Mutating a nanobody against a Fido domain-containing protein

The target, a Fido domain-containing protein: MTQYLTTNDLVAIAHLTMGGKALIRDAGLIDSAAHRPQATAFGQDAYPDLHVKAAALLHSVLRNHPLVDGNKRLAWVACRTFLALNGADFTPDVNEATEFVLAVAACDEDDLDKIASVLRARTA

The starting nanobody: QVQLQESGGGLVQPGGSLRLSCAASGFTFSKIVSSWVRQAPGEGREWVSSIRDLGGTTWYADSVKGRFTIARDNVKNTLYLLMDSLKSDDTAVYYCAKGLNLRGRIILFYWGQGTQVTVSS

A model of the two together, with the target as the first chain:
Amino acid sequence: MTQYLTTNDLVAIAHLTMGGKALIRDAGLIDSAAHRPQATAFGQDAYPDLHVKAAALLHSVLRNHPLVDGNKRLAWVACRTFLALNGADFTPDVNEATEFVLAVAACDEDDLDKIASVLRARTA
Amino acid sequence: QVQLQESGGGLVQPGGSLRLSCAASGFTFSKIVSSWVRQAPGEGREWVSSIRDLGGTTWYADSVKGRFTIARDNVKNTLYLLMDSLKSDDTAVYYCAKGLNLRGRIILFYWGQGTQVTVSS
Repeated sequence: MTQYLTTNDLVAIAHLTMGGKALIRDAGLIDSAAHRPQATAFGQDAYPDLHVKAAALLHSVLRNHPLVDGNKRLAWVACRTFLALNGADFTPDVNEATEFVLAVAACDEDDLDKIASVLRARTA
Repeated sequence: QVQLQESGGGLVQPGGSLRLSCAASGFTFSKIVSSWVRQAPGEGREWVSSIRDLGGTTWYADSVKGRFTIARDNVKNTLYLLMDSLKSDDTAVYYCAKGLNLRGRIILFYWGQGTQVTVSS
């Protein structure tokens, strides 16, 4: 059963990544990002694949900018946390986090399947 | 950005004691967990111990229970590992790490550079 991040989980992640108190620009956008991976259309899971769900979470944060600052960092850590919670974690290696951030930043794209492909290549 | 710096490693004889420190920047709140993870030469990373930054709940790997103690000073934002009764197979680089406890899973996001502990006669 898929484990989802709550709104409070995303707030916690935001504060962790910003080294203290994150400045939330729009709390409703954090709530929207938290719920996007479990969205349904016509009674069906809109994002049935785990990595597409992670991509949807990442894309929501990157596009909607719920924080004043640190949205790329929040997007990365939230996405990694969601995957890890569901057993698809990035194996910690020297510079693994740096390489993932670079790969996602290079994917300046709205195509969720492309983002999911990058995530799939980096997880076990 | 969270920054972590370990210190206190060194060479010690079997049966000896050592205290590791990890100076951290940033803040604490209820979901944050601080951890020690070690890596022996040619091996993968092995989780050693974790502590909840607030509330002080602790966890230990079976291999170190009763010999190692994890503690935090929240005023100094400093994590400690007190190591007693050291054995040669405790030889490793010890990393400080910080992350979250989400529904019983500890997920680590920030890592220090490590400090070498060598247990040798």

The site is mostly helical, centered on target residues Asn8 to Met18 and Val77 to Asn86, with adjoining loops. The binder meets it through its CDR1 and CDR3 loops. Numbering is sequential along each chain, not by an antibody scheme.

Every structure and outcome here is a model's computed view of the interface, not a laboratory measurement. Each step mutates the parent sequence, the best binder so far, and is compared with it.

What does R103Y+L108D+Y110N do in CDR3?

Prediction: deleterious. In the parent sequence, Arg103 forms a salt bridge with target Asp9 and a hydrogen bond to the backbone of target Tyr4. Binder Leu108 bonds through its backbone to target Arg80, and binder Tyr110 rests against target Leu16. Losing a charge pair and aromatic packing may both matter, but the variant cannot be placed reliably, so its contacts are unknown.

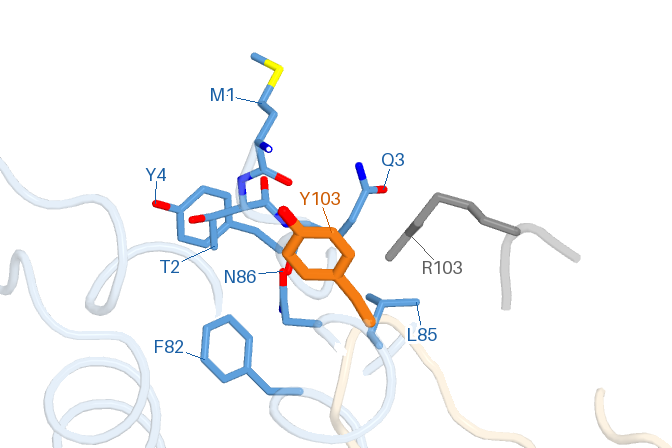
R103Y overlaid on the parent pose, with the old side chain gray, the new one orange and target residues, including Tyr4 and Leu85, blue. In every panel, a dashed line is a polar contact in that particular model; the text goes by what most predictions agree on, which may be fewer bonds.

How about G99K+R103F, in the same loop?

Prediction: the pair is deleterious. Binder Gly99, which only grazes target Leu16, gains a long charged side chain, while phenylalanine cannot reproduce Arg103's salt bridge. No dependable pose emerges, and either mutation could be responsible.

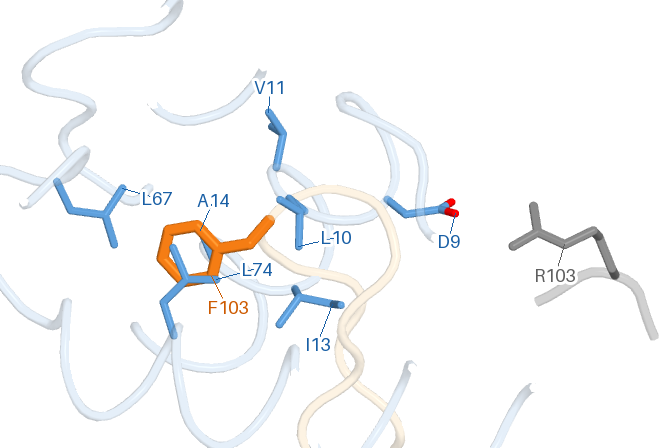
R103F overlaid on the parent pose, with target Asp9, Leu10 and Ile13.

What happens with R105H alone?

Prediction: neutral, and the parent sequence stays. In CDR3, Arg105 hydrogen-bonds to the backbone of target Ala84 and Leu85, whereas histidine lies against Leu85. Those bonds seem dispensable, perhaps because ring packing compensates.

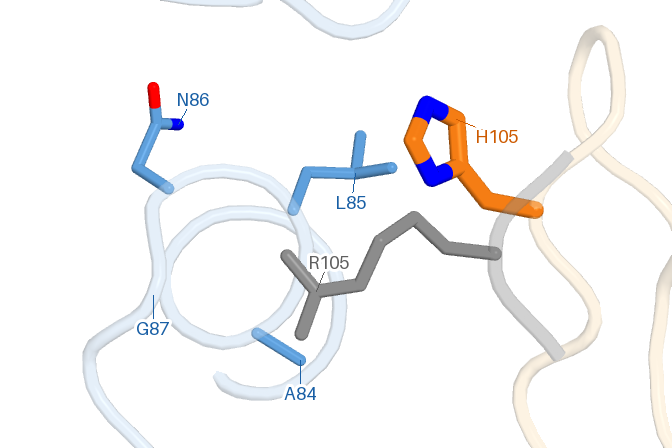
R105H beside target Ala84, Leu85 and Asn86.

Where does F27V+L100V+R105F lead?

Prediction: a deleterious result. Phe27 in CDR1 covers target Gly19 and Gly20, and Leu100 in CDR3 meets target Ile13 and Leu16. Valines may be too short to reach these surfaces, and Phe105 lacks arginine's hydrogen-bond donors. Without a trustworthy pose, these explanations remain guesses.

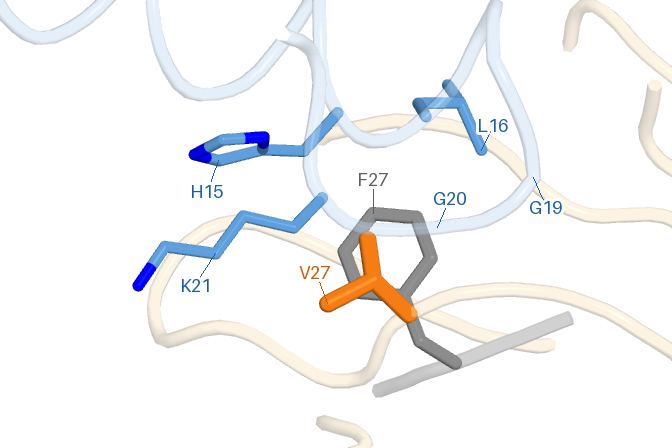
F27V with target His15, Gly19 and Gly20.

What should we expect from F29R+L102D+R105E?

Prediction: these mutations are deleterious. Phe29 in CDR1 sits against target Ala12 and His15, while Leu102 in CDR3 brushes target Leu5, Asp9, Thr81 and Leu85. Both become charged, and binder position 105 reverses its charge. The new placement is uncertain, but an aspartate near target Asp9 could be repelled.

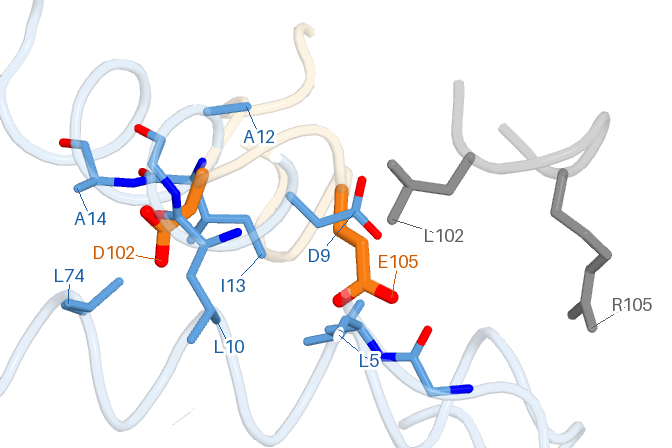
R105E and L102D overlaid on the parent pose, with target Leu5, Asp9 and Ile13.

How does G99F+L102H+Y110H fare?

Prediction: deleterious as well. Binder position 99 gains bulk near target Leu16, while polar histidines replace the lightly touching Leu102 and the more closely packed Tyr110. Crowding or poorer nonpolar contact is plausible, though the model settles on no clear arrangement.

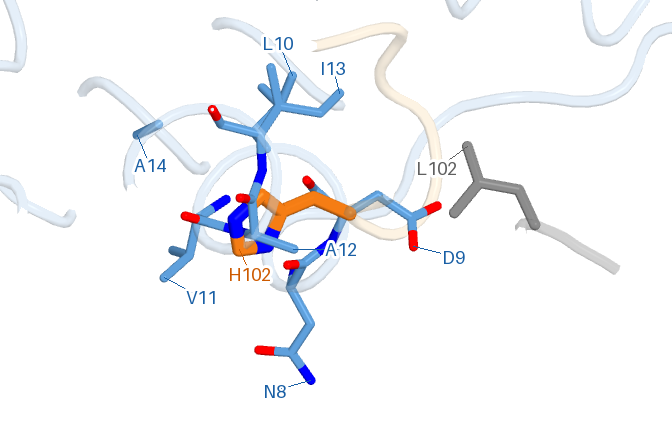
L102H overlaid on the parent pose, with target Asp9, Ala12 and Ile13.

What if L108G removes a CDR3 side chain?

Prediction: the mutation is neutral, and it is not kept. Leu108's backbone hydrogen bond to target Arg80 gives way to a faint touch from glycine. Elsewhere, binder Lys31 loses its salt bridge to target Asp9, while binder Leu100 gains contact with target Ala12. The Leu108 side chain appears to contribute little.

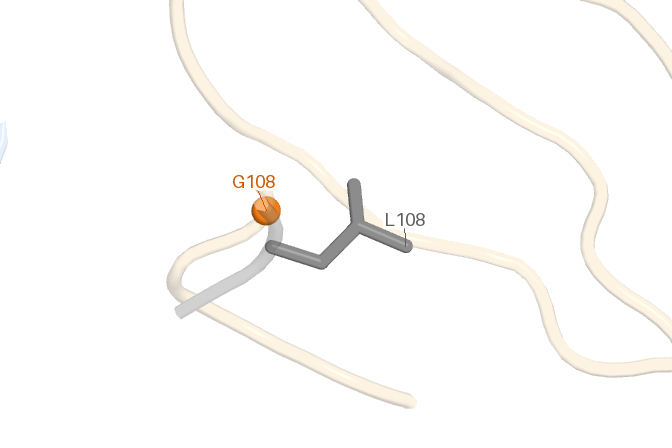
L108G, with no target residue close enough to draw.

What comes of R103Y+F109Q+Y110T?

Prediction: the combination is deleterious. Binder Phe109 nestles among target Leu16, Val77, Arg80 and Thr81, spanning both helical stretches. Glutamine there and threonine next door probably suit this largely nonpolar patch poorly, but Arg103 is also replaced, and there is no reliable pose to inspect.

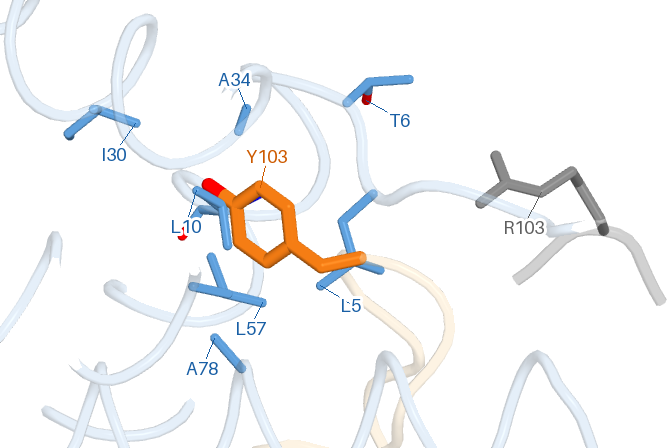
R103Y overlaid on the parent pose, with target Leu5, Thr6 and Leu10.

And F27T+G99F+L102Y?

Prediction: it is deleterious. The binder gives up the ring over target Gly19 and Gly20 and adds rings at two CDR3 positions that had only glancing contacts. Those positions may lack room, although the variant's placement is too uncertain to tell.

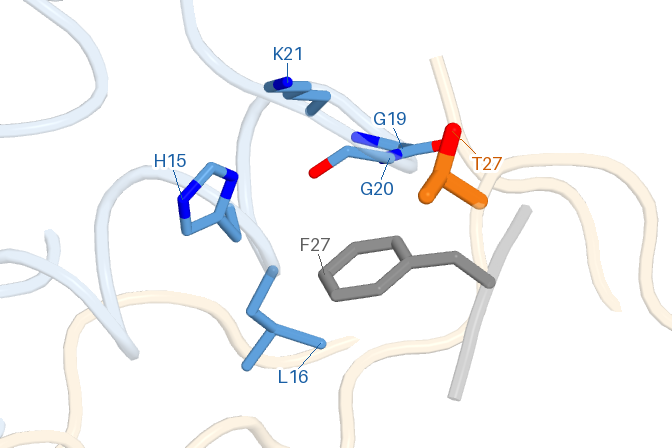
F27T overlaid on the parent pose, with target His15, Gly19 and Gly20.

What does R52N do in CDR2?

Prediction: beneficial, and this variant becomes the parent sequence. Neither arginine nor asparagine holds a lasting contact with the target. The mutation removes a positive charge, but the contacts do not explain the gain.

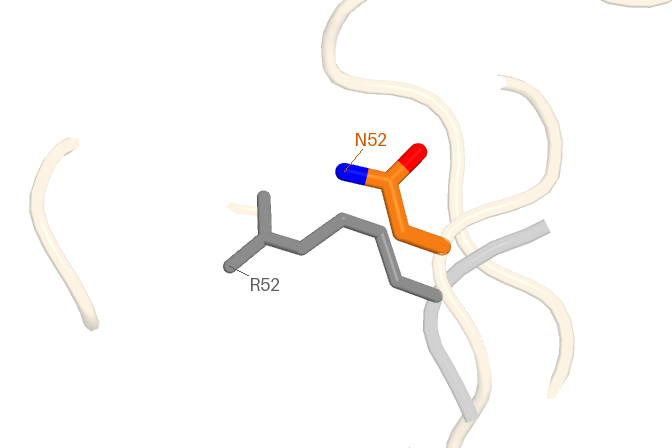
R52N, with no target residue near enough to show.

How does CDR3 respond to G99N+L100N+I107V?

Prediction: strongly deleterious. In the parent sequence, Gly99 skims target Leu16, Leu100 lies against target Ile13 and Leu16, and Ile107 against target Ala84 and Leu85. A polar Asn100 facing hydrophobic side chains is a reasonable suspect, but it is never tested alone, and no credible pose results.

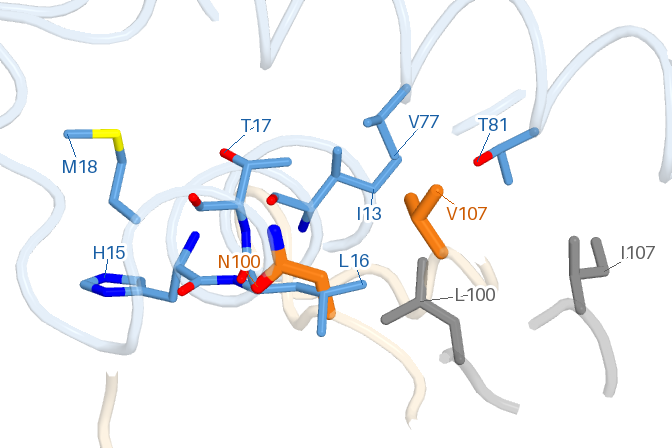
I107V and L100N overlaid on the parent pose, with target Ile13, Leu16 and Thr81.

What about N101L+F109L, also in CDR3?

Prediction: the pair is beneficial, and both mutations join R52N in the parent sequence. Binder position 101 has no persistent target contact before or after. Leu109 keeps phenylalanine's packing against target Leu16 and Val77, gives up Thr81, and bonds through its backbone to target Arg80. A smaller hydrophobic side chain may let the backbone settle closer, though Leu101 could help indirectly.

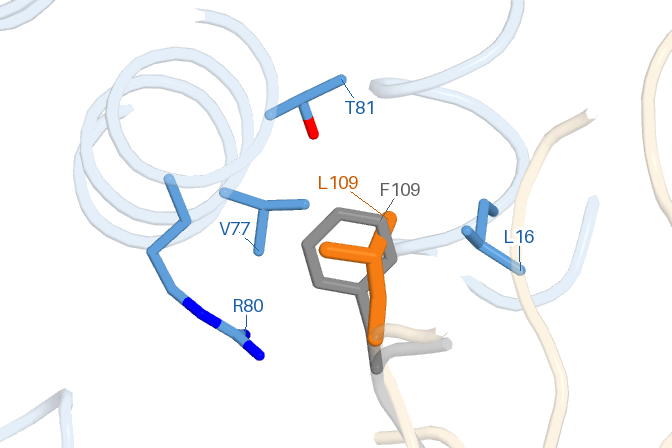
F109L among target Leu16, Val77, Arg80 and Thr81.

What follows from T28P+S34T+L54E, across CDR1 and CDR2?

Prediction: a beneficial change, with all three carried forward. None of these positions steadily touches the target in either version. However, binder Gln1 and Gly26 gain backbone-to-backbone hydrogen bonds with target Met18 and Gly19, respectively, and binder Phe27 trades target Leu16 and Gly19 for Lys21. Proline may shape CDR1 by restricting its backbone, but no single mutation can be credited.

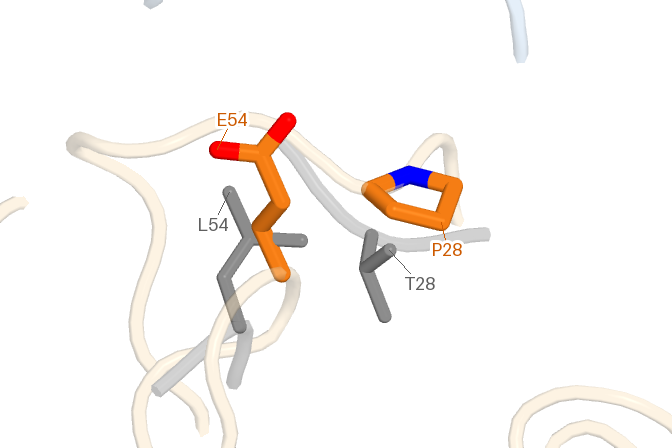
T28P and L54E, with no target residue within drawing range.

What does F27T do by itself?

Prediction: neutral, so Phe27 stays. Its ring lies against target His15, Gly20 and Lys21, whereas threonine scarcely reaches Gly19 and Gly20. Binder Gly26 also loses its hydrogen bond, and binder Phe29 and Ile32 lose contact with target Asn8 and His15, respectively. The contacts do not explain this tolerance. It suggests that G99F or L102Y drove the earlier loss involving F27T, although the parent sequence has since changed.

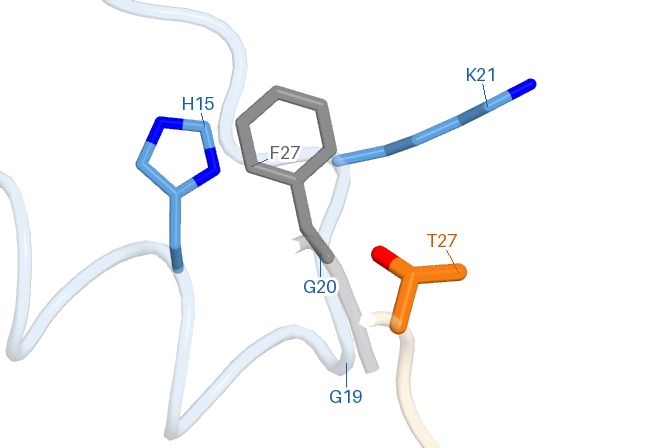
F27T beside target His15, Gly19, Gly20 and Lys21.

How does F29H+K31A+E54L turn out?

Prediction: the set is strongly deleterious. Binder Phe29 covers target Asn8, Val11, Ala12 and His15, and binder Lys31 lies along the same helix, pairing with Asp9. The variant adopts a different pose, in which His29 only grazes target Leu16 and Ala31 has no stable partner. Binder position 54 makes no steady contact either way, so the CDR1 mutations are the likelier cause, though neither is isolated.

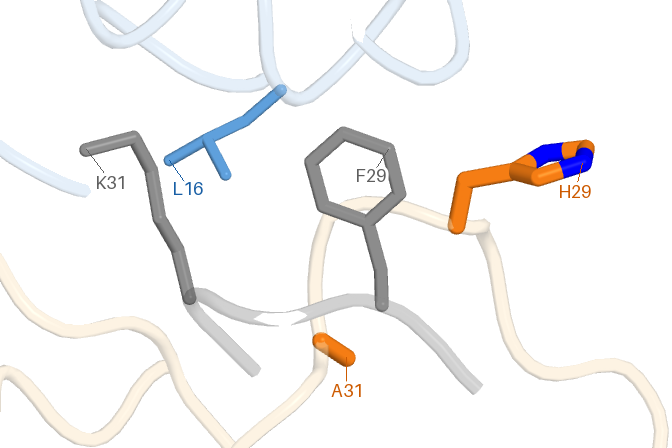
F29H and K31A with target Leu16, the parent overlaid on the variant's pose.

The best design overall carries T28P+S34T+R52N+L54E+N101L+F109L. It is predicted to be far better than the start, with moderate confidence in its modelled interface.

Its sequence: QVQLQESGGGLVQPGGSLRLSCAASGFPFSKIVTSWVRQAPGEGREWVSSINDEGGTTWYADSVKGRFTIARDNVKNTLYLLMDSLKSDDTAVYYCAKGLLLRGRIILLYWGQGTQVTVSS

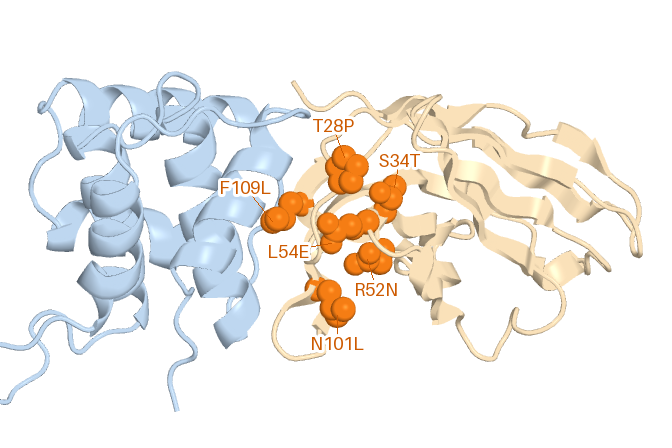
The final complex, with the target pale blue, the binder pale orange and side chains that differ from the start as orange spheres.

So what does this target want from a binder? The predictions favor hydrophobic cover around target Leu16, supplied by binder Ile32, Leu100, Leu109 and Tyr110, with binder Ile107 against target Ala84 and Leu85. They also favor an aromatic Phe29 on the helix bearing target Ala12, and positive Lys31 and Arg103 beside target Asp9. Binder positions 27, 105 and 108 each tolerate the one substitution tried alone, and positions without direct contact, such as 52, are worth exploring.

The predictions disfavor combinations that make the hydrophobic contacts polar, remove the partners of target Asp9, enlarge binder Gly99 or replace binder Leu102. Because those mutations come in groups, each individual preference remains an inference.